# A nanobody against LSm1: review of the interface

The binding site on U6 snRNA-associated Sm-like protein LSm1 poses a mixed chemical problem. Hydrophobic side chains lie among acidic and basic ones, spread over helices, strands and loops. A nanobody has to cover this uneven surface while repaying any polar group it buries for the water that group gives up.

Target sequence: MSFSNASLCDEVDKKLIVVLRDGKKFIGVMRTFDQFANIILQDTVERIYVGNCYSDKYLGVFFIRGDNVVILGEIVCLEYESIG

Starting nanobody (VHH): QVQLVESGGGSVQAGGSLRLSCAASGQTSLIVRIGWFRQAPGKEREGVAALLPLLPDTYYADSVKGRFTVSLDNAKNTVYLQMNSLKPEDTALYYCAARTAYDLARGRRTGGSYWGQGTQVTVSA

Predicted structure:
């Protein structure tokens, strides 16, 4: 997988949701990444879904291989900057 | 790649209620945040309520907590904002806005910000 470093630079120090190929979902603050989109998250939880419920498993500092990532997006609550 | 169409705005007296709708179409599976923002004359645009479909979680501005409820109908790809106990201070142009994720499985960046045209809400004293 090839990925533009400029795209991920804007997401450093932001809280992200990361969805992996196996369907696992991680929430954490991205502190660093590399050219292969390998990433390190801080304050990381895995959200594990069972039926209609979920639990959060706390992982702390967590490494994710870029080739396992399907979706990566900033958890933006009410701060939504727009130009115009 | 995501289109948003708002409806439900109008005029109401203080204490009244309105429900706004935002129909989303296109690549809706990439939406990581969809919600409502508002802008009153002479003021900066502010977030009102948001929903994170992939989690899911909801968030509210302090000024609307307890009065407004955001919800999602996944079958219709439609987000609602139920606004109760409306105040003149709620008068604003209300926008539906969505932010999409990066789709890394296909080696392409598809993240972006998408806005509806807005719907006017006017609350008279």
């Amino acid at each position: 997988m090839s990925f533009s470093n400029a795209s991920l630079c804007d997401e450093v120090d932001k809280k992200l949701i990361v969805v992996l190929r196996d369907g696992k979902k991680f929430i954490g603050v991205m502190r660093t990444f590399d050219q292969f989109a390998n990433i390190i998250l801080q304050d990381t939880v895995e959200r594990i879904y069972v039926g209609n419920c979920y639990s959060d498993k706390y992982l702390g500092v967590f490494f994710i291989r870029g080739d396992n990532v399907v979706i990566l997006g900033e958890i933006v609550c009410l701060e939504y900057e727009s130009i115009g | 790649q995501v289109q948003l169409v708002e409806s439900g705005g109008g005029s109401v007296q203080a204490g009244g209620s309105l429900r706004l709708s935002c129909a989303a179409s296109g690549q809706t599976s990439l939406i990581v945040r969809i919600g409502w923002f508002r802008q009153a004359p002479g003021k900066e645009r502010e977030g009102v309520a948001a929903l994170l479909p992939l989690l899911p979680d909801t968030y509210y501005a302090d000024s609307v907590k307890g009065r407004f409820t955001v919800s999602l109908d996944n079958a219709k790809n439609t987000v609602y904002l139920q606004m109760n106990s409306l105040k003149p201070e709620d008068t604003a142009l209300y926008y539906c806005a969505a932010r999409t994720a990066y789709d890394l499985a296909r080696g392409r960046r598809t993240g972006g910000s998408y806005w509806g045209q807005g719907t006017q809400v006017t609350v008279s004293a």

Residues are numbered sequentially along each chain, without an antibody numbering scheme. All structures and binding outcomes here come from computation, and none has been measured. Each mutant changes one nanobody residue in the running best and is compared with that design.

## CDR3 and the target's helices and strands

The R106G mutation removes a CDR3 arginine that has no steady contact with the target. When placed in the starting design, it is predicted to shift binding favorably. Gly106 makes no steady contact either, but the nanobody's Arg33 gains a hydrogen bond to the backbone of the target's Glu79. Glycine may let the loop settle more comfortably, although the local contacts do not explain the gain. R106G is carried forward in the running best.

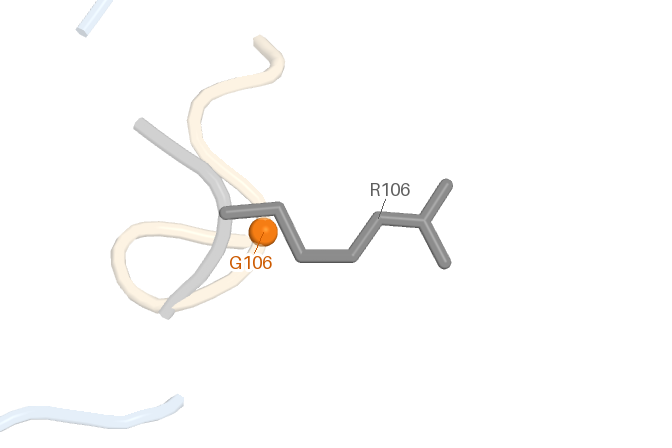
Close-up of R106G, with no target residue near enough to draw; in the close-ups, the old side chain is gray, the new one orange and target residues blue. Throughout, dashed lines are the polar contacts of just the one model drawn; the text goes by what most predictions agree on, which may be fewer bonds.

L104G strips the side chain from a CDR3 leucine that nestles against the target's Phe3, Val69 and Leu72 and forms a backbone-to-backbone hydrogen bond with Val70. The mutant's computed affinity probably sinks far below that of the running best. Gly104 keeps the backbone bond but loses the hydrophobic contacts, suggesting that the bond alone is insufficient. Farther away, the nanobody's Arg33 loses its hydrogen bonds to the target's Cys77 and Glu79.

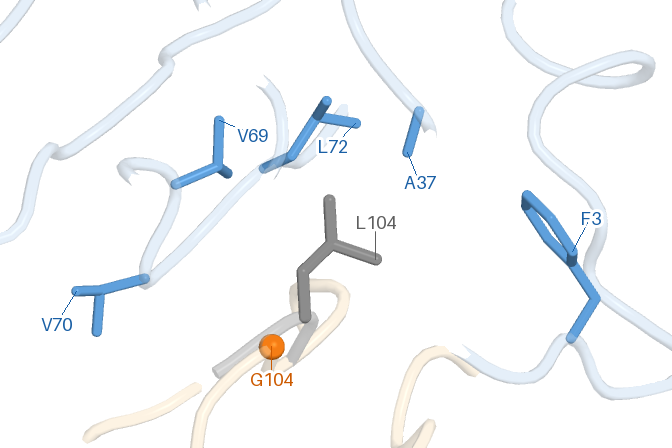
L104G with target residues Phe3, Ala37, Val69, Val70 and Leu72.

L104Q puts a polar amide in place of the same leucine, beside the target's Phe3, Val69 and Leu72. The modeled complex suggests that this greatly loosens binding. Gln104 only grazes the target's Gly66, Val69 and Val70, and the backbone bond is gone. Taken with the glycine mutant, this implies that the patch needs a side chain with both bulk and a nonpolar surface.

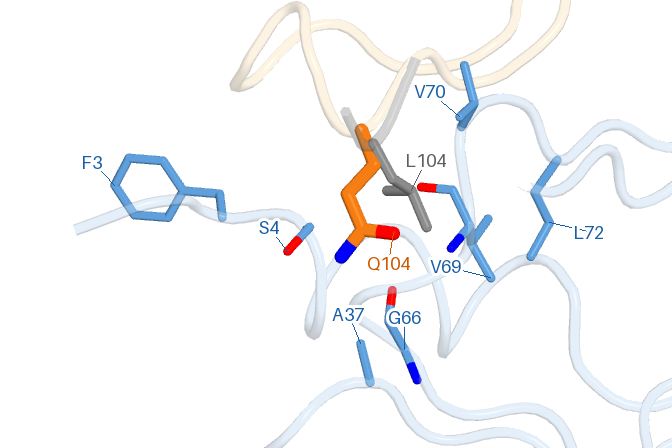
L104Q with target residues including Phe3, Gly66, Val69, Val70 and Leu72.

R108Y replaces another CDR3 arginine that lacks a steady partner. In the running best, it is expected to shift binding unfavorably. Tyr108 rests against the target's Met1, and the nanobody's Arg99 gains a salt bridge to the target's Glu81. These added contacts do not account for the decline, though a chain terminus is often mobile and may offer a ring little support.

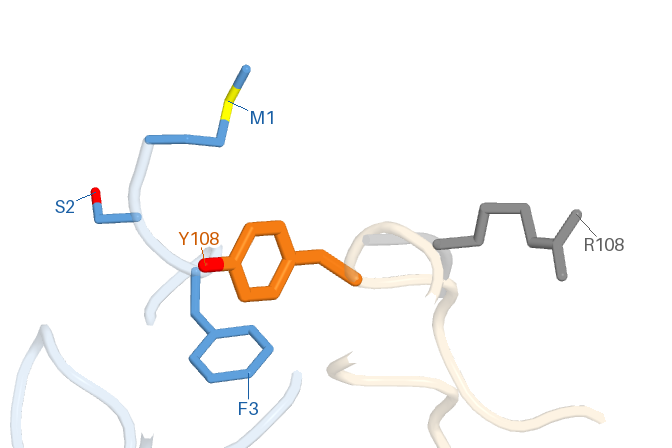
R108Y with target residues Met1, Ser2 and Phe3.

Y102E exchanges a CDR3 tyrosine for an acid. Tyr102 lies against the target's Phe3, Ser7, Leu8, Glu11 and Leu72, hydrogen bonds to Glu11 and the Ser7 backbone, and pairs its own backbone with that of Leu72. The mutant's predicted affinity probably falls far short of the running best. No reliable bound arrangement emerges, so its contacts cannot be read. Losing the ring while bringing a negative charge near the target's Glu11 is a plausible cause.

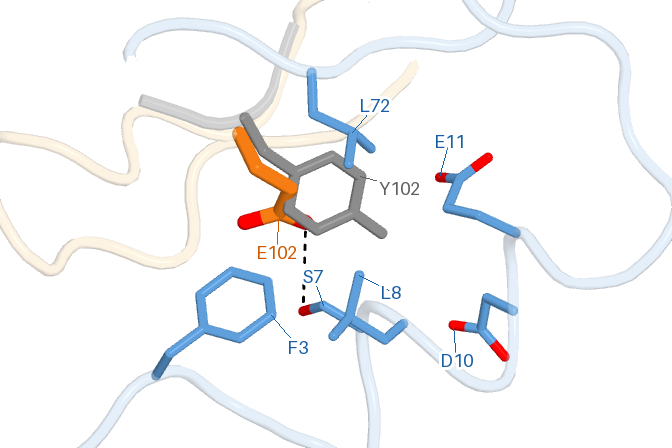
Y102E with target residues Phe3, Ser7, Leu8, Asp10, Glu11 and Leu72.

R99W changes the CDR3 arginine that forms a salt bridge with the target's Glu74 and leans on Val76. The modeled complex points to much looser binding, and the nanobody's placement becomes uncertain. Tryptophan cannot replace the charge pairing, and its rigid ring may fit poorly where a flexible chain lay. This mutant does not separate the two effects.

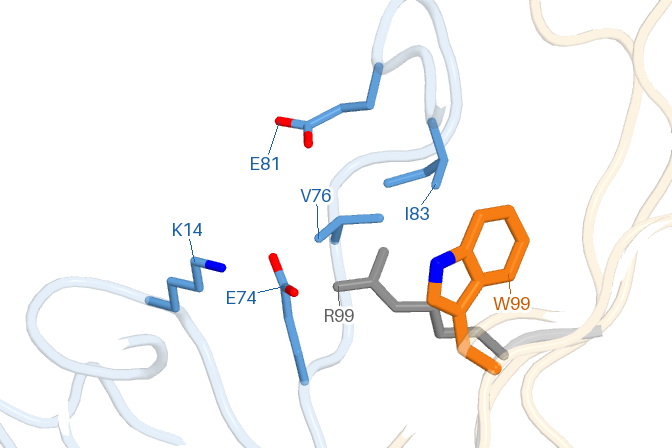
R99W with target residues including Lys14, Glu74, Val76 and Glu81.

G107A adds a methyl group to a CDR3 glycine that just brushes the target's Met1. Placed in the running best, it leaves predicted binding about where it was. Ala107 has no steady partner, so the position seems to have room for a small side chain without rewarding it. The mutation is not carried forward.

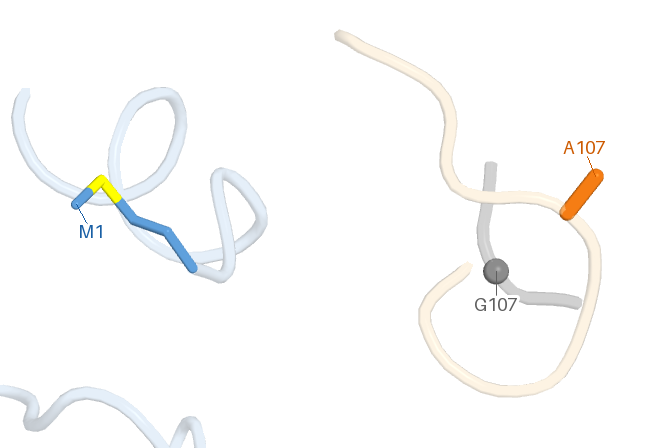
G107A with the target's Met1.

## The C-terminal loop and the strands, across the CDRs

R33L alters the CDR1 arginine that lies along the target's Val76 and hydrogen bonds to the backbone of Cys77 and Glu79. The mutant's computed affinity probably drops well below the running best, by a large margin. The model cannot place it with confidence. Leucine could supply a hydrophobic surface for the valine, but it has neither arginine's reach nor its hydrogen-bond donors, which likely help hold the target's C-terminal loop.

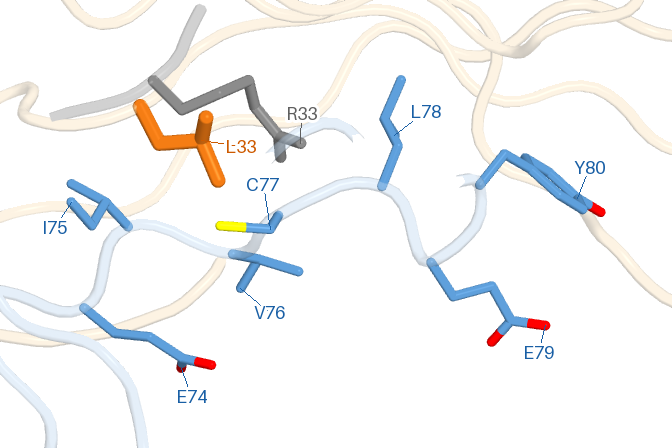
R33L with target residues Glu74 through Tyr80, including Val76, Cys77 and Glu79.

Y102L returns to the CDR3 tyrosine, whose ring sits between the target's N-terminal helical region and Leu72 and whose hydrogen bonds reach Ser7 and Glu11. The modeled complex suggests a large loosening of binding. Leu102 still meets the target's Ser7, Leu8 and Leu72 and keeps the backbone pairing, but it loses Phe3, Glu11 and the hydrogen bond to Ser7. Since neither an acid nor an aliphatic side chain substitutes here, the site probably favors tyrosine's combination of ring and hydroxyl.

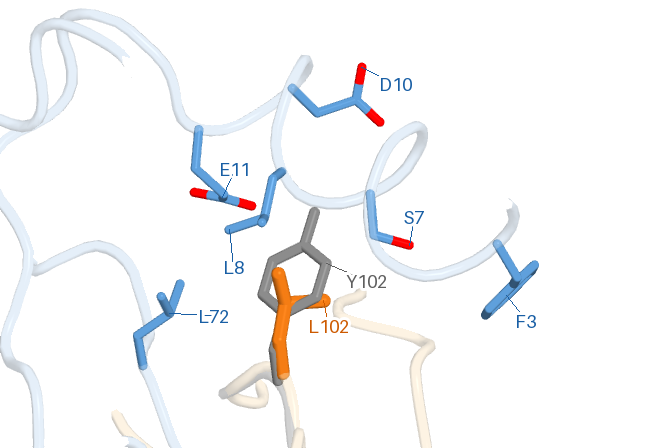
Y102L with target residues Phe3, Ser7, Leu8, Asp10, Glu11 and Leu72.

Y59L replaces a CDR2 tyrosine that rests on the target's Cys77 and Leu78. In the running best, it is predicted to shift binding very unfavorably. Leu59 touches the same residues, yet the nanobody's Arg33 loses its hydrogen bonds to the loop, and framework Phe37 parts from the target's Leu78. The broad ring may hold that loop in a position its neighbors can use.

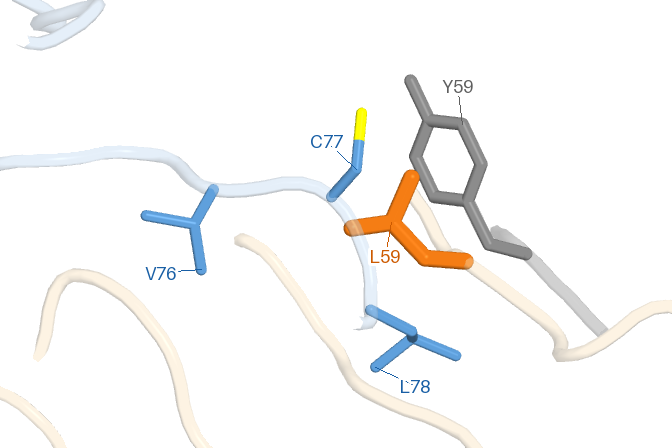
Y59L with target residues Val76, Cys77 and Leu78.

L54I moves the branch point of a CDR2 leucine that contacts the target's Ile17 and makes backbone hydrogen bonds with Lys25 and Tyr49. The mutant's expected affinity probably sinks far below the running best. Ile54 keeps the bond to Lys25 and now leans on that residue, but loses Ile17 and Tyr49. The nanobody's Arg33 also releases the C-terminal loop. Because the isomers are similarly hydrophobic, shape is the likely cause: branching next to the backbone may fit poorly against these strands.

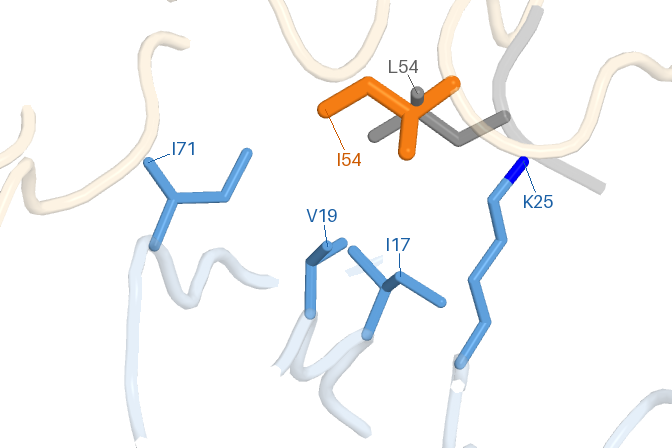
L54I with target residues Ile17, Val19, Lys25 and Ile71.

L52H introduces a polar ring at a CDR2 position in only glancing contact with the target's Ile75 and Val76. The modeled complex indicates much weaker binding. His52 sits more firmly against Ile75, while the nanobody's Arg33 loses its hydrogen bonds and its Phe37 loses the target's Leu78. The ring may displace the loop, gaining a local contact at its neighbors' expense.

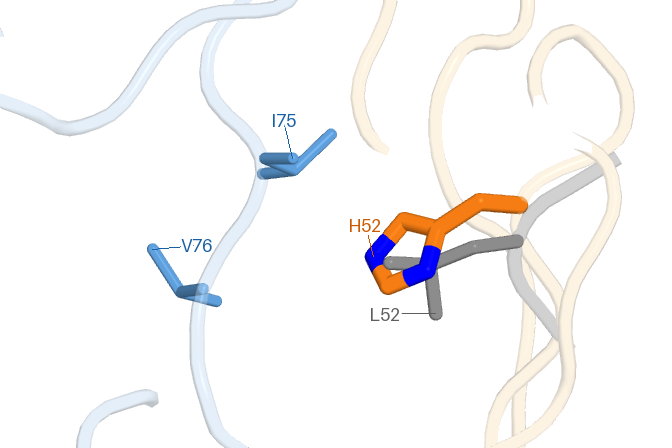
L52H with target residues Ile75 and Val76.

R33S shortens the CDR1 arginine that reaches past the target's Val76 to the Cys77 and Glu79 backbone. Placed in the running best, it produces a large unfavorable shift in predicted binding. Ser33 only skims the target's Glu74 and Val76, and framework residues Phe37 and Trp115 lose their hold on Leu78 and Tyr80 of the target loop. As with leucine, the likely deficit is a donor long enough to reach the loop's backbone.

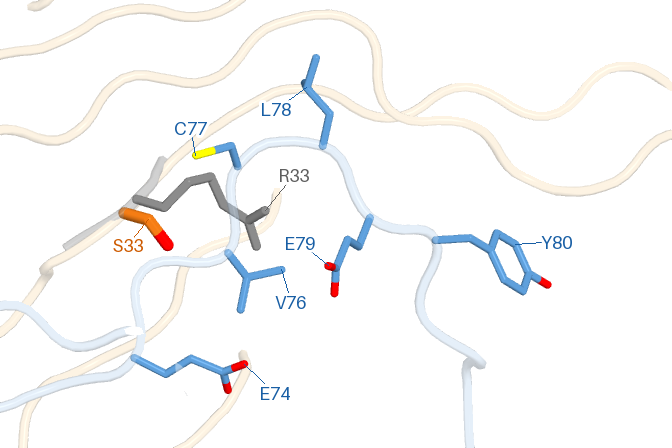
R33S with target residues Glu74, Val76, Cys77, Leu78, Glu79 and Tyr80.

## CDR3 beside the N-terminal helices

R109I replaces a CDR3 arginine that touches the target's Phe3. The mutant's predicted affinity probably stays level with the running best. Ile109 has no steady contact, so neither the charge nor the contact with Phe3 appears essential at this position. The running best keeps its arginine.

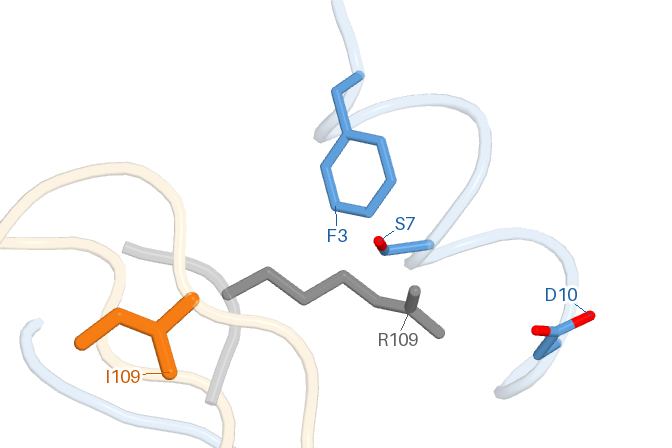
R109I with target residues Phe3, Ser7 and Asp10.

R109P puts proline in place of that same arginine beside the target's Phe3. The modeled complex suggests that binding loosens greatly. Pro109 retains the Phe3 contact, but the nanobody's Arg33 loses its hydrogen bonds and its Phe37 leaves the target's Leu78. Since isoleucine is tolerated, the likely problem is proline's restriction of the backbone, which could reshape CDR3 and shift the whole nanobody.

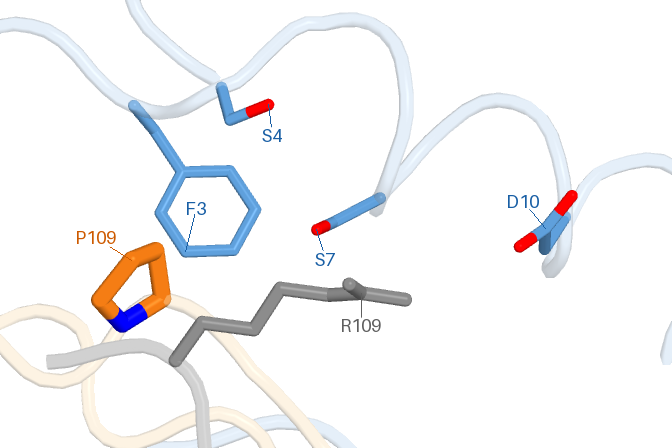
R109P with target residues Phe3, Ser4, Ser7 and Asp10.

G111R adds a long, positively charged side chain to a CDR3 glycine with no steady target contact. When placed in the running best, it is predicted to shift binding favorably. Arg111 lies against the target's Glu11 and forms a salt bridge with it. That pairing apparently outweighs both the like charge of the target's nearby Lys14 and a lost contact between the nanobody's Leu55 and the target's Ile27. G111R joins R106G in the running best.

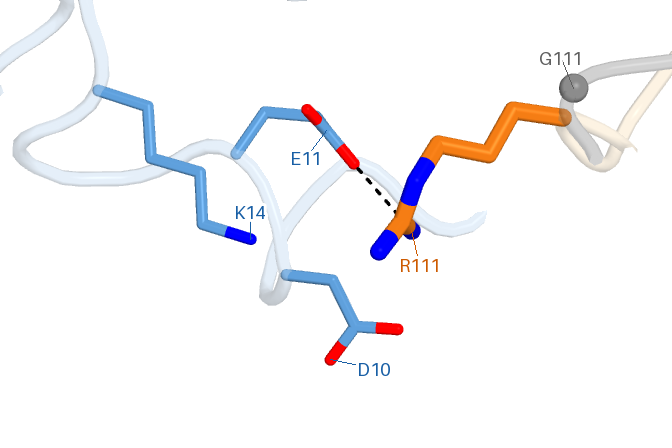
G111R with target residues Asp10, Glu11 and Lys14.

## CDR2 against the strands

L55G removes a CDR2 side chain that contacts the target's Ile17 and Ile75, at a residue that also makes a backbone hydrogen bond with Tyr49. The mutant's computed affinity probably falls far below the running best. No dependable bound structure is obtained. Glycine presumably leaves the isoleucines uncovered and may also make CDR2 too flexible to hold its place.

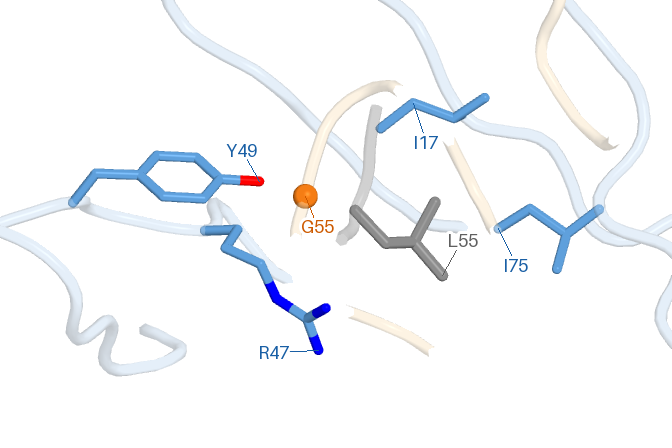
L55G laid onto the earlier design's pose, with target residues Ile17, Arg47, Tyr49 and Ile75.

## The interface as a whole

The best design overall carries R106G and G111R. It is predicted to bind much better than the starting nanobody, with moderate confidence in the modeled interface.

Final sequence: QVQLVESGGGSVQAGGSLRLSCAASGQTSLIVRIGWFRQAPGKEREGVAALLPLLPDTYYADSVKGRFTVSLDNAKNTVYLQMNSLKPEDTALYYCAARTAYDLAGGRRTRGSYWGQGTQVTVSA

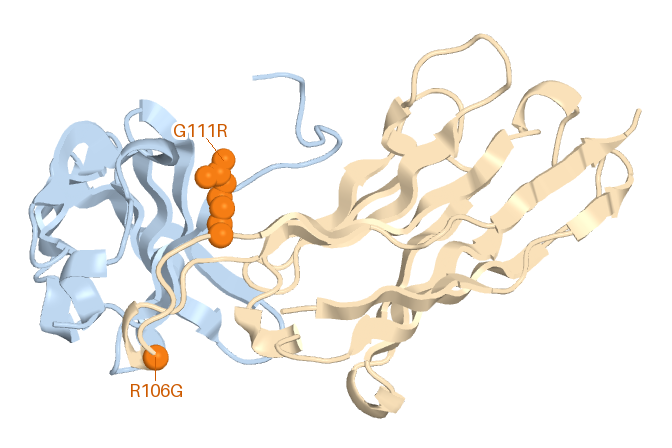
The whole final complex, with the target in pale blue, the nanobody in pale orange and the side chains that differ from the start as orange spheres.

In CDR3, the predictions favor tyrosine at 102, supplying a ring and hydrogen bonds near the target's Ser7, Glu11 and Leu72, and leucine at 104 against Val69 and Leu72. They favor arginines at 99 and 111, paired with the target's Glu74 and Glu11, and glycine over arginine at 106. In CDR2, they favor leucines at 54 and 55 over the target's Ile17, and leucine over histidine at 52. The target's C-terminal loop appears to want the long donor of Arg33 and the ring of Tyr59, with framework Phe37 and Trp115 alongside.

The predictions disfavor shrinking these contact residues, placing an acid at 102 or an amide at 104, and using isoleucine at 54, tyrosine at 108 or proline at 109. Alanine at 107 and isoleucine at 109 are tolerated without gain. Many of the weaker mutants lose the Arg33 hydrogen bonds even when the mutation lies elsewhere, so the predictions favor changes that leave this hold on the target's loop intact.